Designing an antibody Fv against a Bacteroidota demethylase

The surface that the antibody covered on this Bacteroidota demethylase had two main parts: a loop near the amino terminus, where charged residues mingled with isoleucines, and a helical stretch near the carboxyl terminus. None of the antibodies described here was made or assayed, so all structures and outcomes are computational predictions.

Target sequence: MAEIIENKKEFKVIKMSNVEVCSVFGGFGICDSCNRNSDEGYYVAVLNLWYCERCYQSFLETATNYPEDGNIEEMNFQNVLKHLELLKQ

Starting Fv: VH: QVQLVQSGAEVKKPGASVKVSCKASGYNITDTALHWVRQAPGQGLEWMGRILAADDDTKYAPRLQDRVTMTRDTSTSTVYMELSSLRSEDTAVYYCARLILNFLSNDYWGQGTTVTVSS VL: DVVMTQSPLSLPVTLGQPASISCKSSQSLVYYYGRSRLNWFQQRPGQSPRRLIYEASNRDSGVPDRFSGSGSGTDFTLKISRVEAEDVGVYYCMQYLEKPYTFGQGTRLEIK

Modelled complex:
């Protein structure tokens, strides 16, 4: 079940299974960073990418949240939330 | 199903401290913040602060910053709010809540904990 | 701190009639992508609050469609098209653009 995940750098993140990410974007639940399959992952809205746990934690550790990315991040986040809402029907 | 269950009512004297617990079930408390909101008798709601249990990251309302402490125990899925140097105006119902969630999840509130500070 | 001002503070309404509650903020609540960070809550007598409306105009799951929210920026309105007995309680707006999050004073809705 998809869940919103909060973090102290305030990136917009949705925890999604490979089934959920395939339903929203197509494809085969492959981490966009390391290209390995994963059963669970994290949609990182600012990047519009889905990461496995390890790659997500690396992103959180190293990334900087820039205010100028806020509009694209929010748009991406809301688009994915809307698709997930439609899948719940 | 998400549930937030709070500790029972407290009666305290001025100058004492109170520690209220909030036990979460039905989700992983490291996923989202828990907030504390209080309501004095016959009054409105006041946001006190929030804790991100994953990082032990806290933000407090400036009015309460020097008297409030929020902690967590992830092994028991429990957060705590401690208010020190109690005054009669701290008499209130104290709520823990999952606030500010999108349509994927409704908000969830604890049942409230009545704290009475009397001389 | 962002100041949230509700009016009226007391709202007696006849069953079946409309109700309207105003909420004004001391600064714009517009967030990225044009979204307003304003929620409406209902607190029935003796109960915990519950969210009715998120981001100014979106009804939560399970909230009757007689509730609607509108507005953007600094001026917001909650409307109930036909008040029912179960709607008795206090209604709060809350901004969550900036910490500390702040609530309006509340509007007590009563059946006259």
């Amino acid at each position: 079940m998809a869940e919103i995940i909060e973090n102290k750098k305030e990136f917009k993140v949705i925890k999604m299974s490979n089934v959920e990410v395939c339903s929203v974007f197509g494809g085969f639940g492959i981490c966009d960073s390391c290209n390995r399959n994963s059963d669970e992952g994290y949609y990182v809205a600012v990047l519009n990418l889905w990461y496995c746990e390890r790659c997500y934690q690396s992103f959180l550790e190293t990334a900087t949240n820039y205010p100028e990315d806020g509009n694209i991040e929010e748009m991406n986040f809301q688009n994915v939330l809307k698709h997930l809402e439609l899948l719940k029907q | 199903q998400v549930q937030l269950v709070q500790s029972g009512a407290e009666v305290k004297k001025p100058g004492a401290s109170v520690k209220v617990s909030c036990k979460a079930s039905g989700y992983n408390i490291t996923d989202t913040a828990l907030h504390w909101v209080r309501q004095a008798p016959g009054q409105g709601l006041e946001w006190m602060g929030r804790i991100l249990a994953a990082d032990d990251d806290t933000k407090y309302a400036p009015r309460l910053q020097d008297r409030v402490t929020m902690t967590r125990d992830t092994s028991t899925s429990t957060v705590y709010m401690e208010l020190s140097s109690l005054r009669s105006e701290d008499t209130a119902v104290y709520y823990c809540a999952r606030l500010i969630l999108n349509f994927l999840s409704n908000d969830y509130w604890g049942q409230g904990t009545t704290v009475t500070v009397s001389s | 701190d962002v100041v949230m001002t509700q009016s009226p503070l007391s709202l007696p309404v006849t069953l079946g009639q409309p109700a309207s509650i105003s909420c004004k903020s001391s600064q714009s609540l517009v967030y990225y992508y044009g979204r307003s960070r304003l929620n409406w809550f209902q607190q029935r007598p003796g109960q915990s609050p519950r969210r009715l409306i998120y981001e100014a105009s979106n009804r939560d799951s399970g909230v009757p469609d007689r509730f609607s929210g509108s507005g953007s920026g600094t001026d917001f309105t909650l409307k109930i098209s036909r008040v029912e007995a179960e709607d008795v309680g206090v209604y709060y707006c809350m901004q969550y653009l900036e910490k500390p999050y702040t609530f309006g004073q509340g509007t007590r809705l009563e059946i006259k």

Numbering is sequential along each chain. Antibody residues are marked VH or VL, and unmarked residues belong to the target. At the outset, CDR-H1 and CDR-H2 lay along the loop from E3 to K8, CDR-H3 reached both I4 and the helix around L81, and CDR-L1 covered P67 to Q78. Each variant was built from, and compared with, the best design so far, called the incumbent.

The first variant combined VH L52K, VH L104V and VL Y33T, and it was far less likely to bind, by the model. The original side chains had covered E6 to K8, L81 and L84, and E74, M75 and Q78, respectively. Losing their nonpolar bulk probably hurt, but no reliable complex emerged to show how.

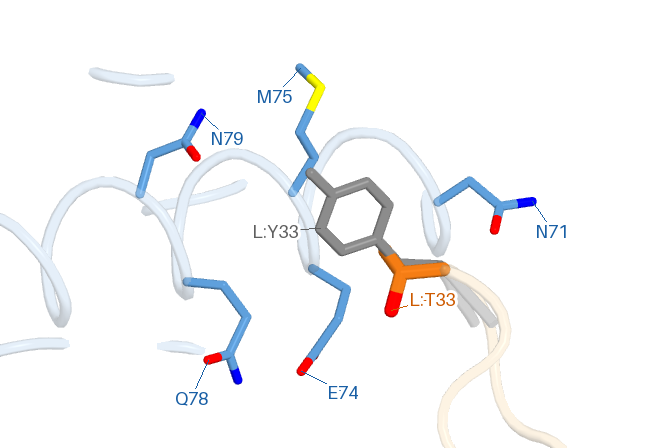
VL Y33T near target E74, M75 and Q78, overlaid on the earlier pose, with the old side chain gray, the new one orange and target residues blue. Dashes in these pictures mark polar contacts in a single prediction; some don't hold up in repeat predictions, and the text doesn't count them.

VH S105N, in CDR-H3, was predicted to boost binding. Serine had made no steady contact, whereas asparagine rested against I4 and hydrogen-bonded to its backbone. The longer amide side chain apparently reached a main-chain partner that serine could not. This variant became the incumbent.

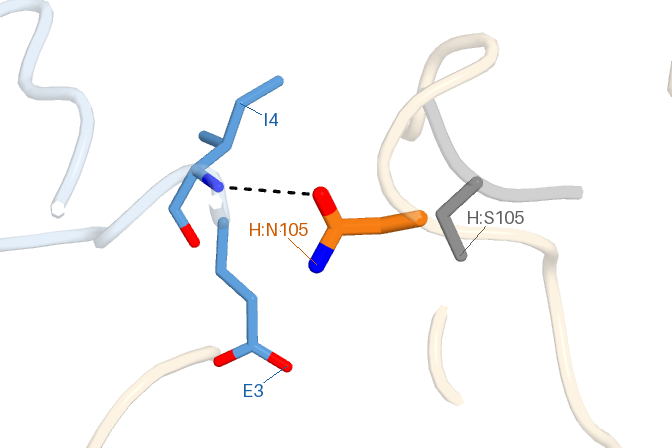
VH S105N beside target E3 and I4.

With VL Y32K, computed binding went down sharply. The CDR-L1 tyrosine had hydrogen-bonded to the P67 backbone and lain across G70, N71 and E74. Lysine instead formed a salt bridge with D39 in a different pose, suggesting that the ring had helped to position the antibody.

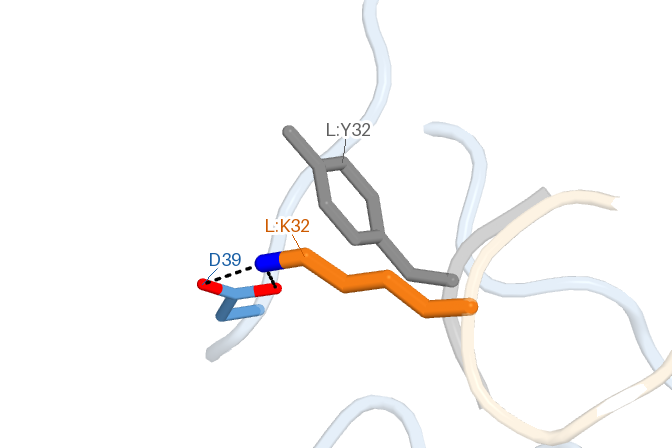
VL Y32K and target D39, with the old binder laid onto the new pose.

VH N105V greatly underperformed in silico. Valine's side chain cannot form hydrogen bonds, and it kept neither the backbone bond nor the contact with I4. A hydrophobic neighbour did not seem enough to make this a hydrophobic site.

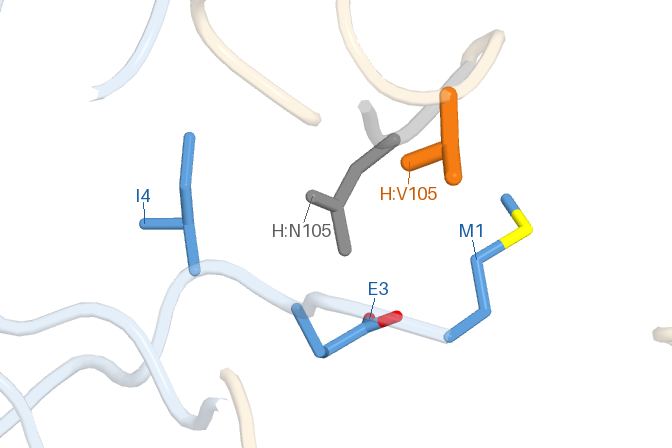
VH N105V beside target M1, E3 and I4.

After VH T32D, in CDR-H1, the modelled interface deteriorated severely. Threonine had sat against E6, so aspartate may have been repelled by that glutamate, although the variant could not be placed with confidence.

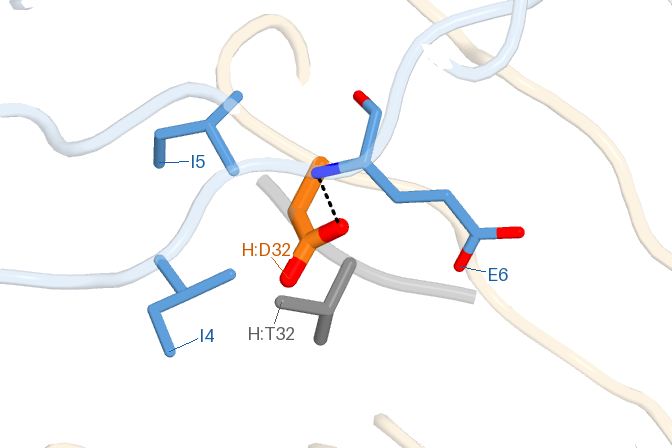
VH T32D near target I4, I5 and E6.

VH D31H with VL R35I outperformed the incumbent in silico. Histidine replaced an acid close to E3 and hydrogen-bonded to that glutamate, preserving the I5 contact and the main-chain bond with E6. Isoleucine stayed against E74 and Q78, and VL E55 took over arginine's hydrogen bond to Q78. Either mutation could have helped, and both were carried forward.

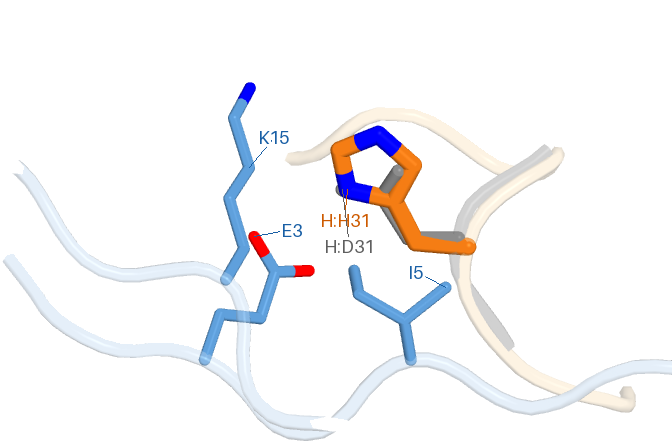
VH D31H among target E3, I5 and K15.

The pair VH L52I and VH N105F was predicted to diminish binding. In CDR-H2, isoleucine still met E6 and N7 but no longer K8. Phenylalanine spread over A2, E3 and I4 without the backbone bond, while VH L104 lost A2 and I4. The ring's extra surface apparently did not repay these losses.

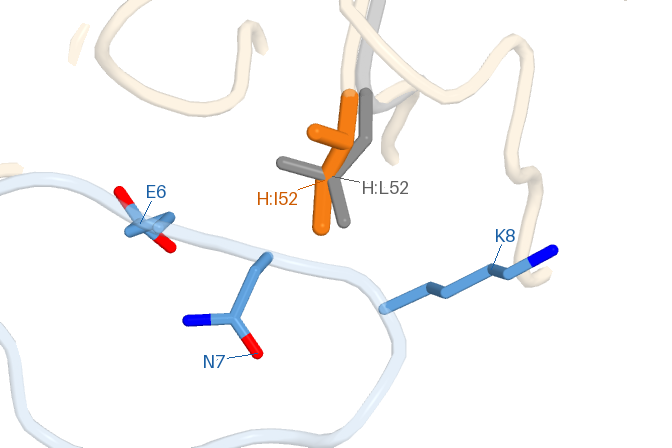
VH L52I alongside target E6, N7 and K8.

VH H31M and VH N102F together sent computed binding steeply down. Methionine touched K15 but gave up E3, and phenylalanine, in CDR-H3, exchanged L81 for F77. VH N105 also lost its hold on I4, perhaps because the bulky ring shifted the loop.

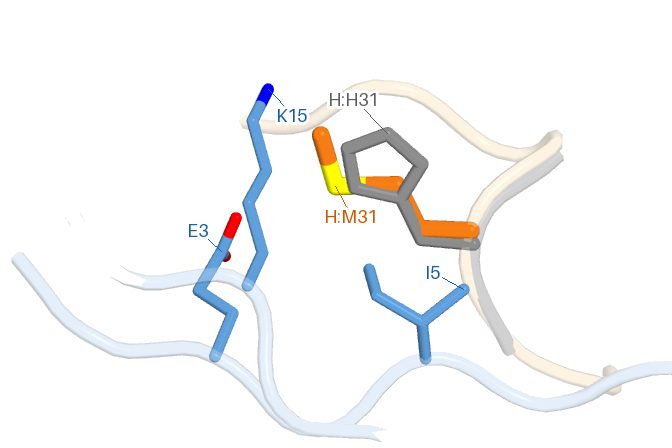
VH H31M among target E3, I5 and K15.

A variant carrying VH D55R and VH F103L was much less likely to bind, by the model. Aspartate had lain against K8, where arginine could meet repulsion, and phenylalanine had covered L81, L84 and E85, a broad patch for leucine. Without a dependable pose, both explanations remained conjecture.

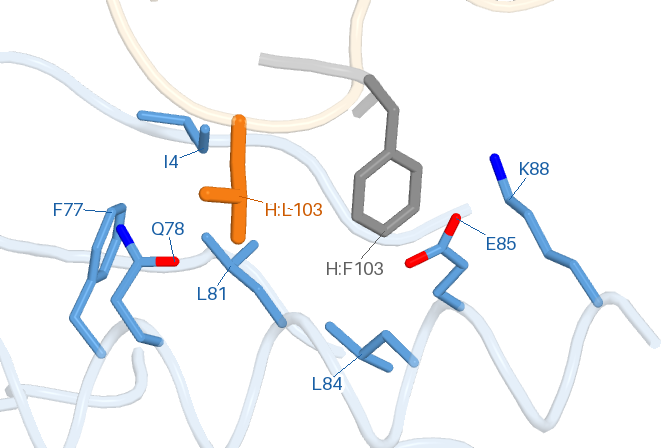
VH F103L near target L81, L84 and E85, overlaid on the earlier pose.

VH H31E left computed binding about the same, and the incumbent stayed. Glutamate lost the hydrogen bond to E3 and brought like charge near it, but gained a possibly compensating salt bridge with K15. Since an acid was tolerated here, charge relief alone was a doubtful explanation for the earlier gain from VH D31H with VL R35I.

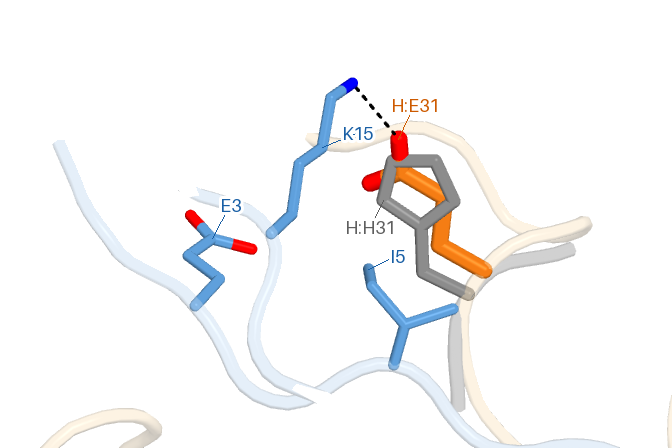
VH H31E among target E3, I5 and K15.

With VH T32F, VH A33Q and VL Y33F, the modelled interface deteriorated greatly, and no trustworthy pose was found. The two small CDR-H1 residues had sat at E6, alanine bonding through its backbone, so larger ones may have crowded it. The effect of removing the tyrosine hydroxyl at the helix could not be separated.

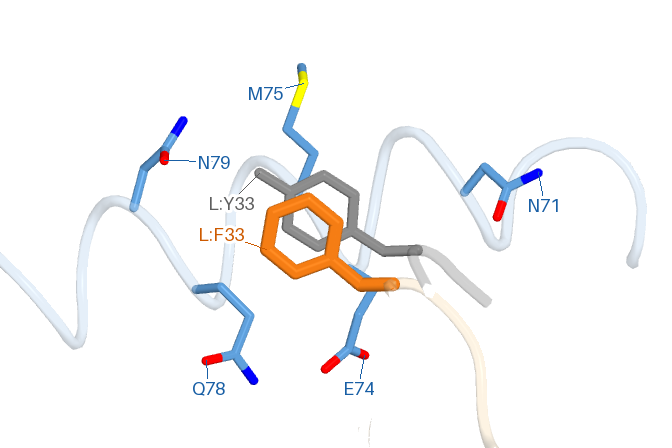
VL Y33F near target N71, E74, M75 and Q78.

The combination of VH T32A, VH N105W and VL I35D underperformed by a wide margin in silico. Alanine only grazed E6, and tryptophan covered A2 to I4 without asparagine's backbone bond. Aspartate replaced isoleucine's contacts at E74 and Q78 with a negative charge beside E74. Each was a plausible cost.

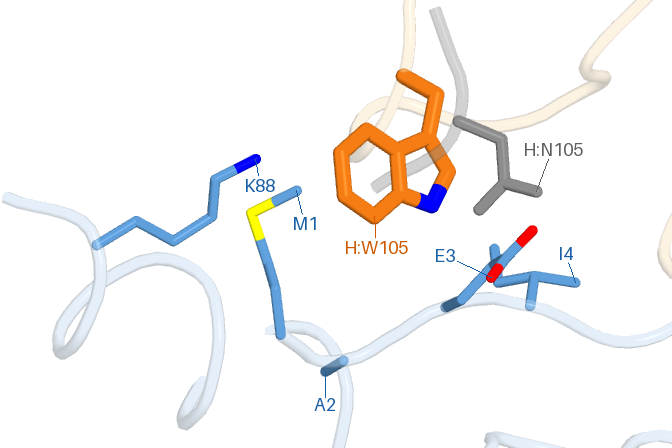
VH N105W beside target A2, E3 and I4.

When VH Y27F, VH F103W and VH N106D were introduced, computed binding went up. Tryptophan retained L84 and E85 and reached K88 in place of L81, while VH L104 and VH N105 gained contact with E3. The other two positions had no steady target contact before or after. The larger ring was thus the most visible candidate, but indirect effects remained possible, and all three mutations entered the incumbent.

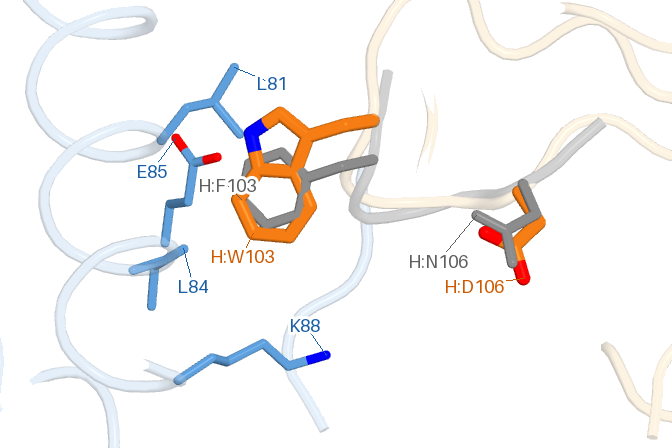
VH F103W and VH N106D with target L81, L84, E85 and K88.

VH T32H, VL Y33N and VL I35N were jointly predicted to diminish binding greatly. Histidine gained a hydrogen bond to E3, and VL N33 one to E74. However, tyrosine's contacts with N71, M75 and Q78 disappeared, and VL N35 made no lasting contact. New polar bonds seemed a poor exchange for coverage of the helix.

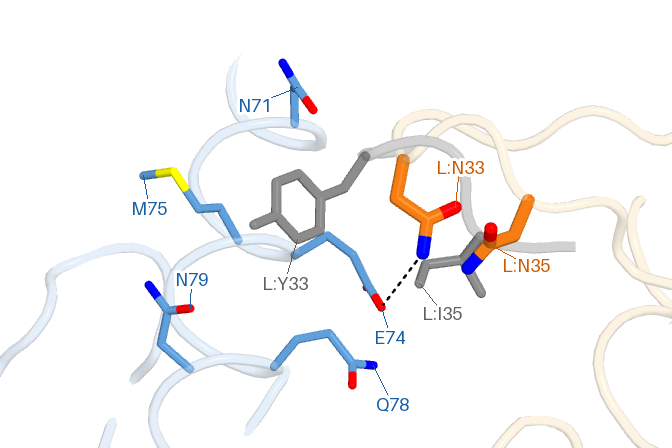
VL Y33N and VL I35N near target N71, E74, M75 and Q78.

The reversion VH N105S made the antibody less likely to bind, by the model. Serine lost contact with E3 and I4, including the backbone bond, which supported the value of asparagine in this newer background too.

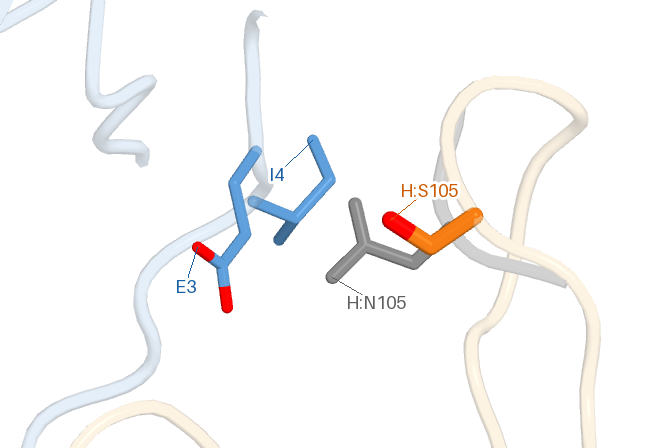
VH N105S beside target E3 and I4.

VH A33K with VL Y33M heavily underperformed in silico. Lysine formed salt bridges with E6 and E10, but VL K99 lost its own to E10. Methionine kept E74 and M75 while losing N71 and Q78, and the bond from VL E55 to Q78 vanished. The added charge pairs apparently could not offset this.

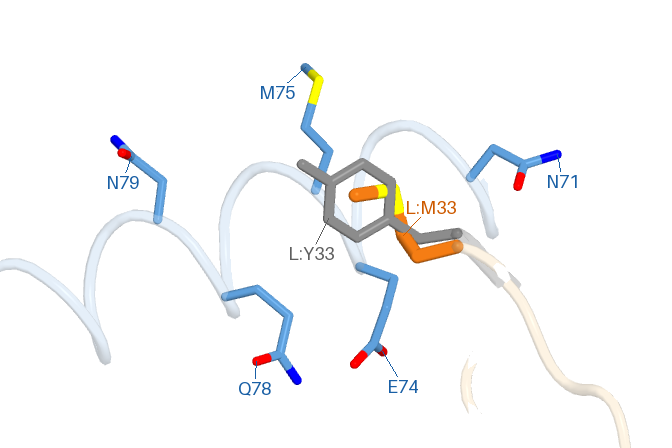
VL Y33M near target N71, E74, M75 and Q78.

The best design therefore carried VH Y27F, VH D31H, VH F103W, VH S105N, VH N106D and VL R35I. It far outperformed the starting Fv in silico, and its interface was predicted with confidence.

Final Fv: VH: QVQLVQSGAEVKKPGASVKVSCKASGFNITHTALHWVRQAPGQGLEWMGRILAADDDTKYAPRLQDRVTMTRDTSTSTVYMELSSLRSEDTAVYYCARLILNWLNDDYWGQGTTVTVSS VL: DVVMTQSPLSLPVTLGQPASISCKSSQSLVYYYGISRLNWFQQRPGQSPRRLIYEASNRDSGVPDRFSGSGSGTDFTLKISRVEAEDVGVYYCMQYLEKPYTFGQGTRLEIK

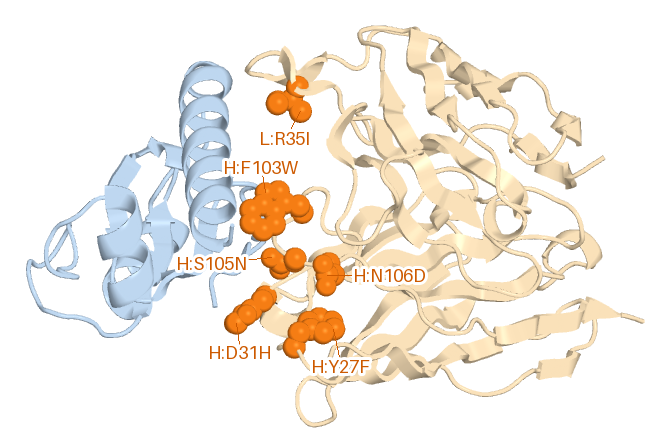
The whole final complex, with the target pale blue, the binder pale orange and side chains that differ from the start as orange spheres.

The predictions favored a binder that held the target's loop by its backbone and covered the helices with large side chains. At the loop, this meant asparagine at VH 105 to bond with I4, main-chain bonds from VH 31 and VH 33 to E6, and leucine at VH 52. VH 31 accepted either histidine or glutamate. On the helices, it meant tyrosines at VL 32 and VL 33, isoleucine at VL 35, an aromatic ring at VH 103 and leucine at VH 104, although only VL 32 among these was varied alone. Single mutations argued against aspartate at VH 32, lysine at VL 32, and valine or serine at VH 105. Combined mutations warned, less directly, against crowding E6, adding an acid beside E74, or giving up coverage of the helix for new polar contacts.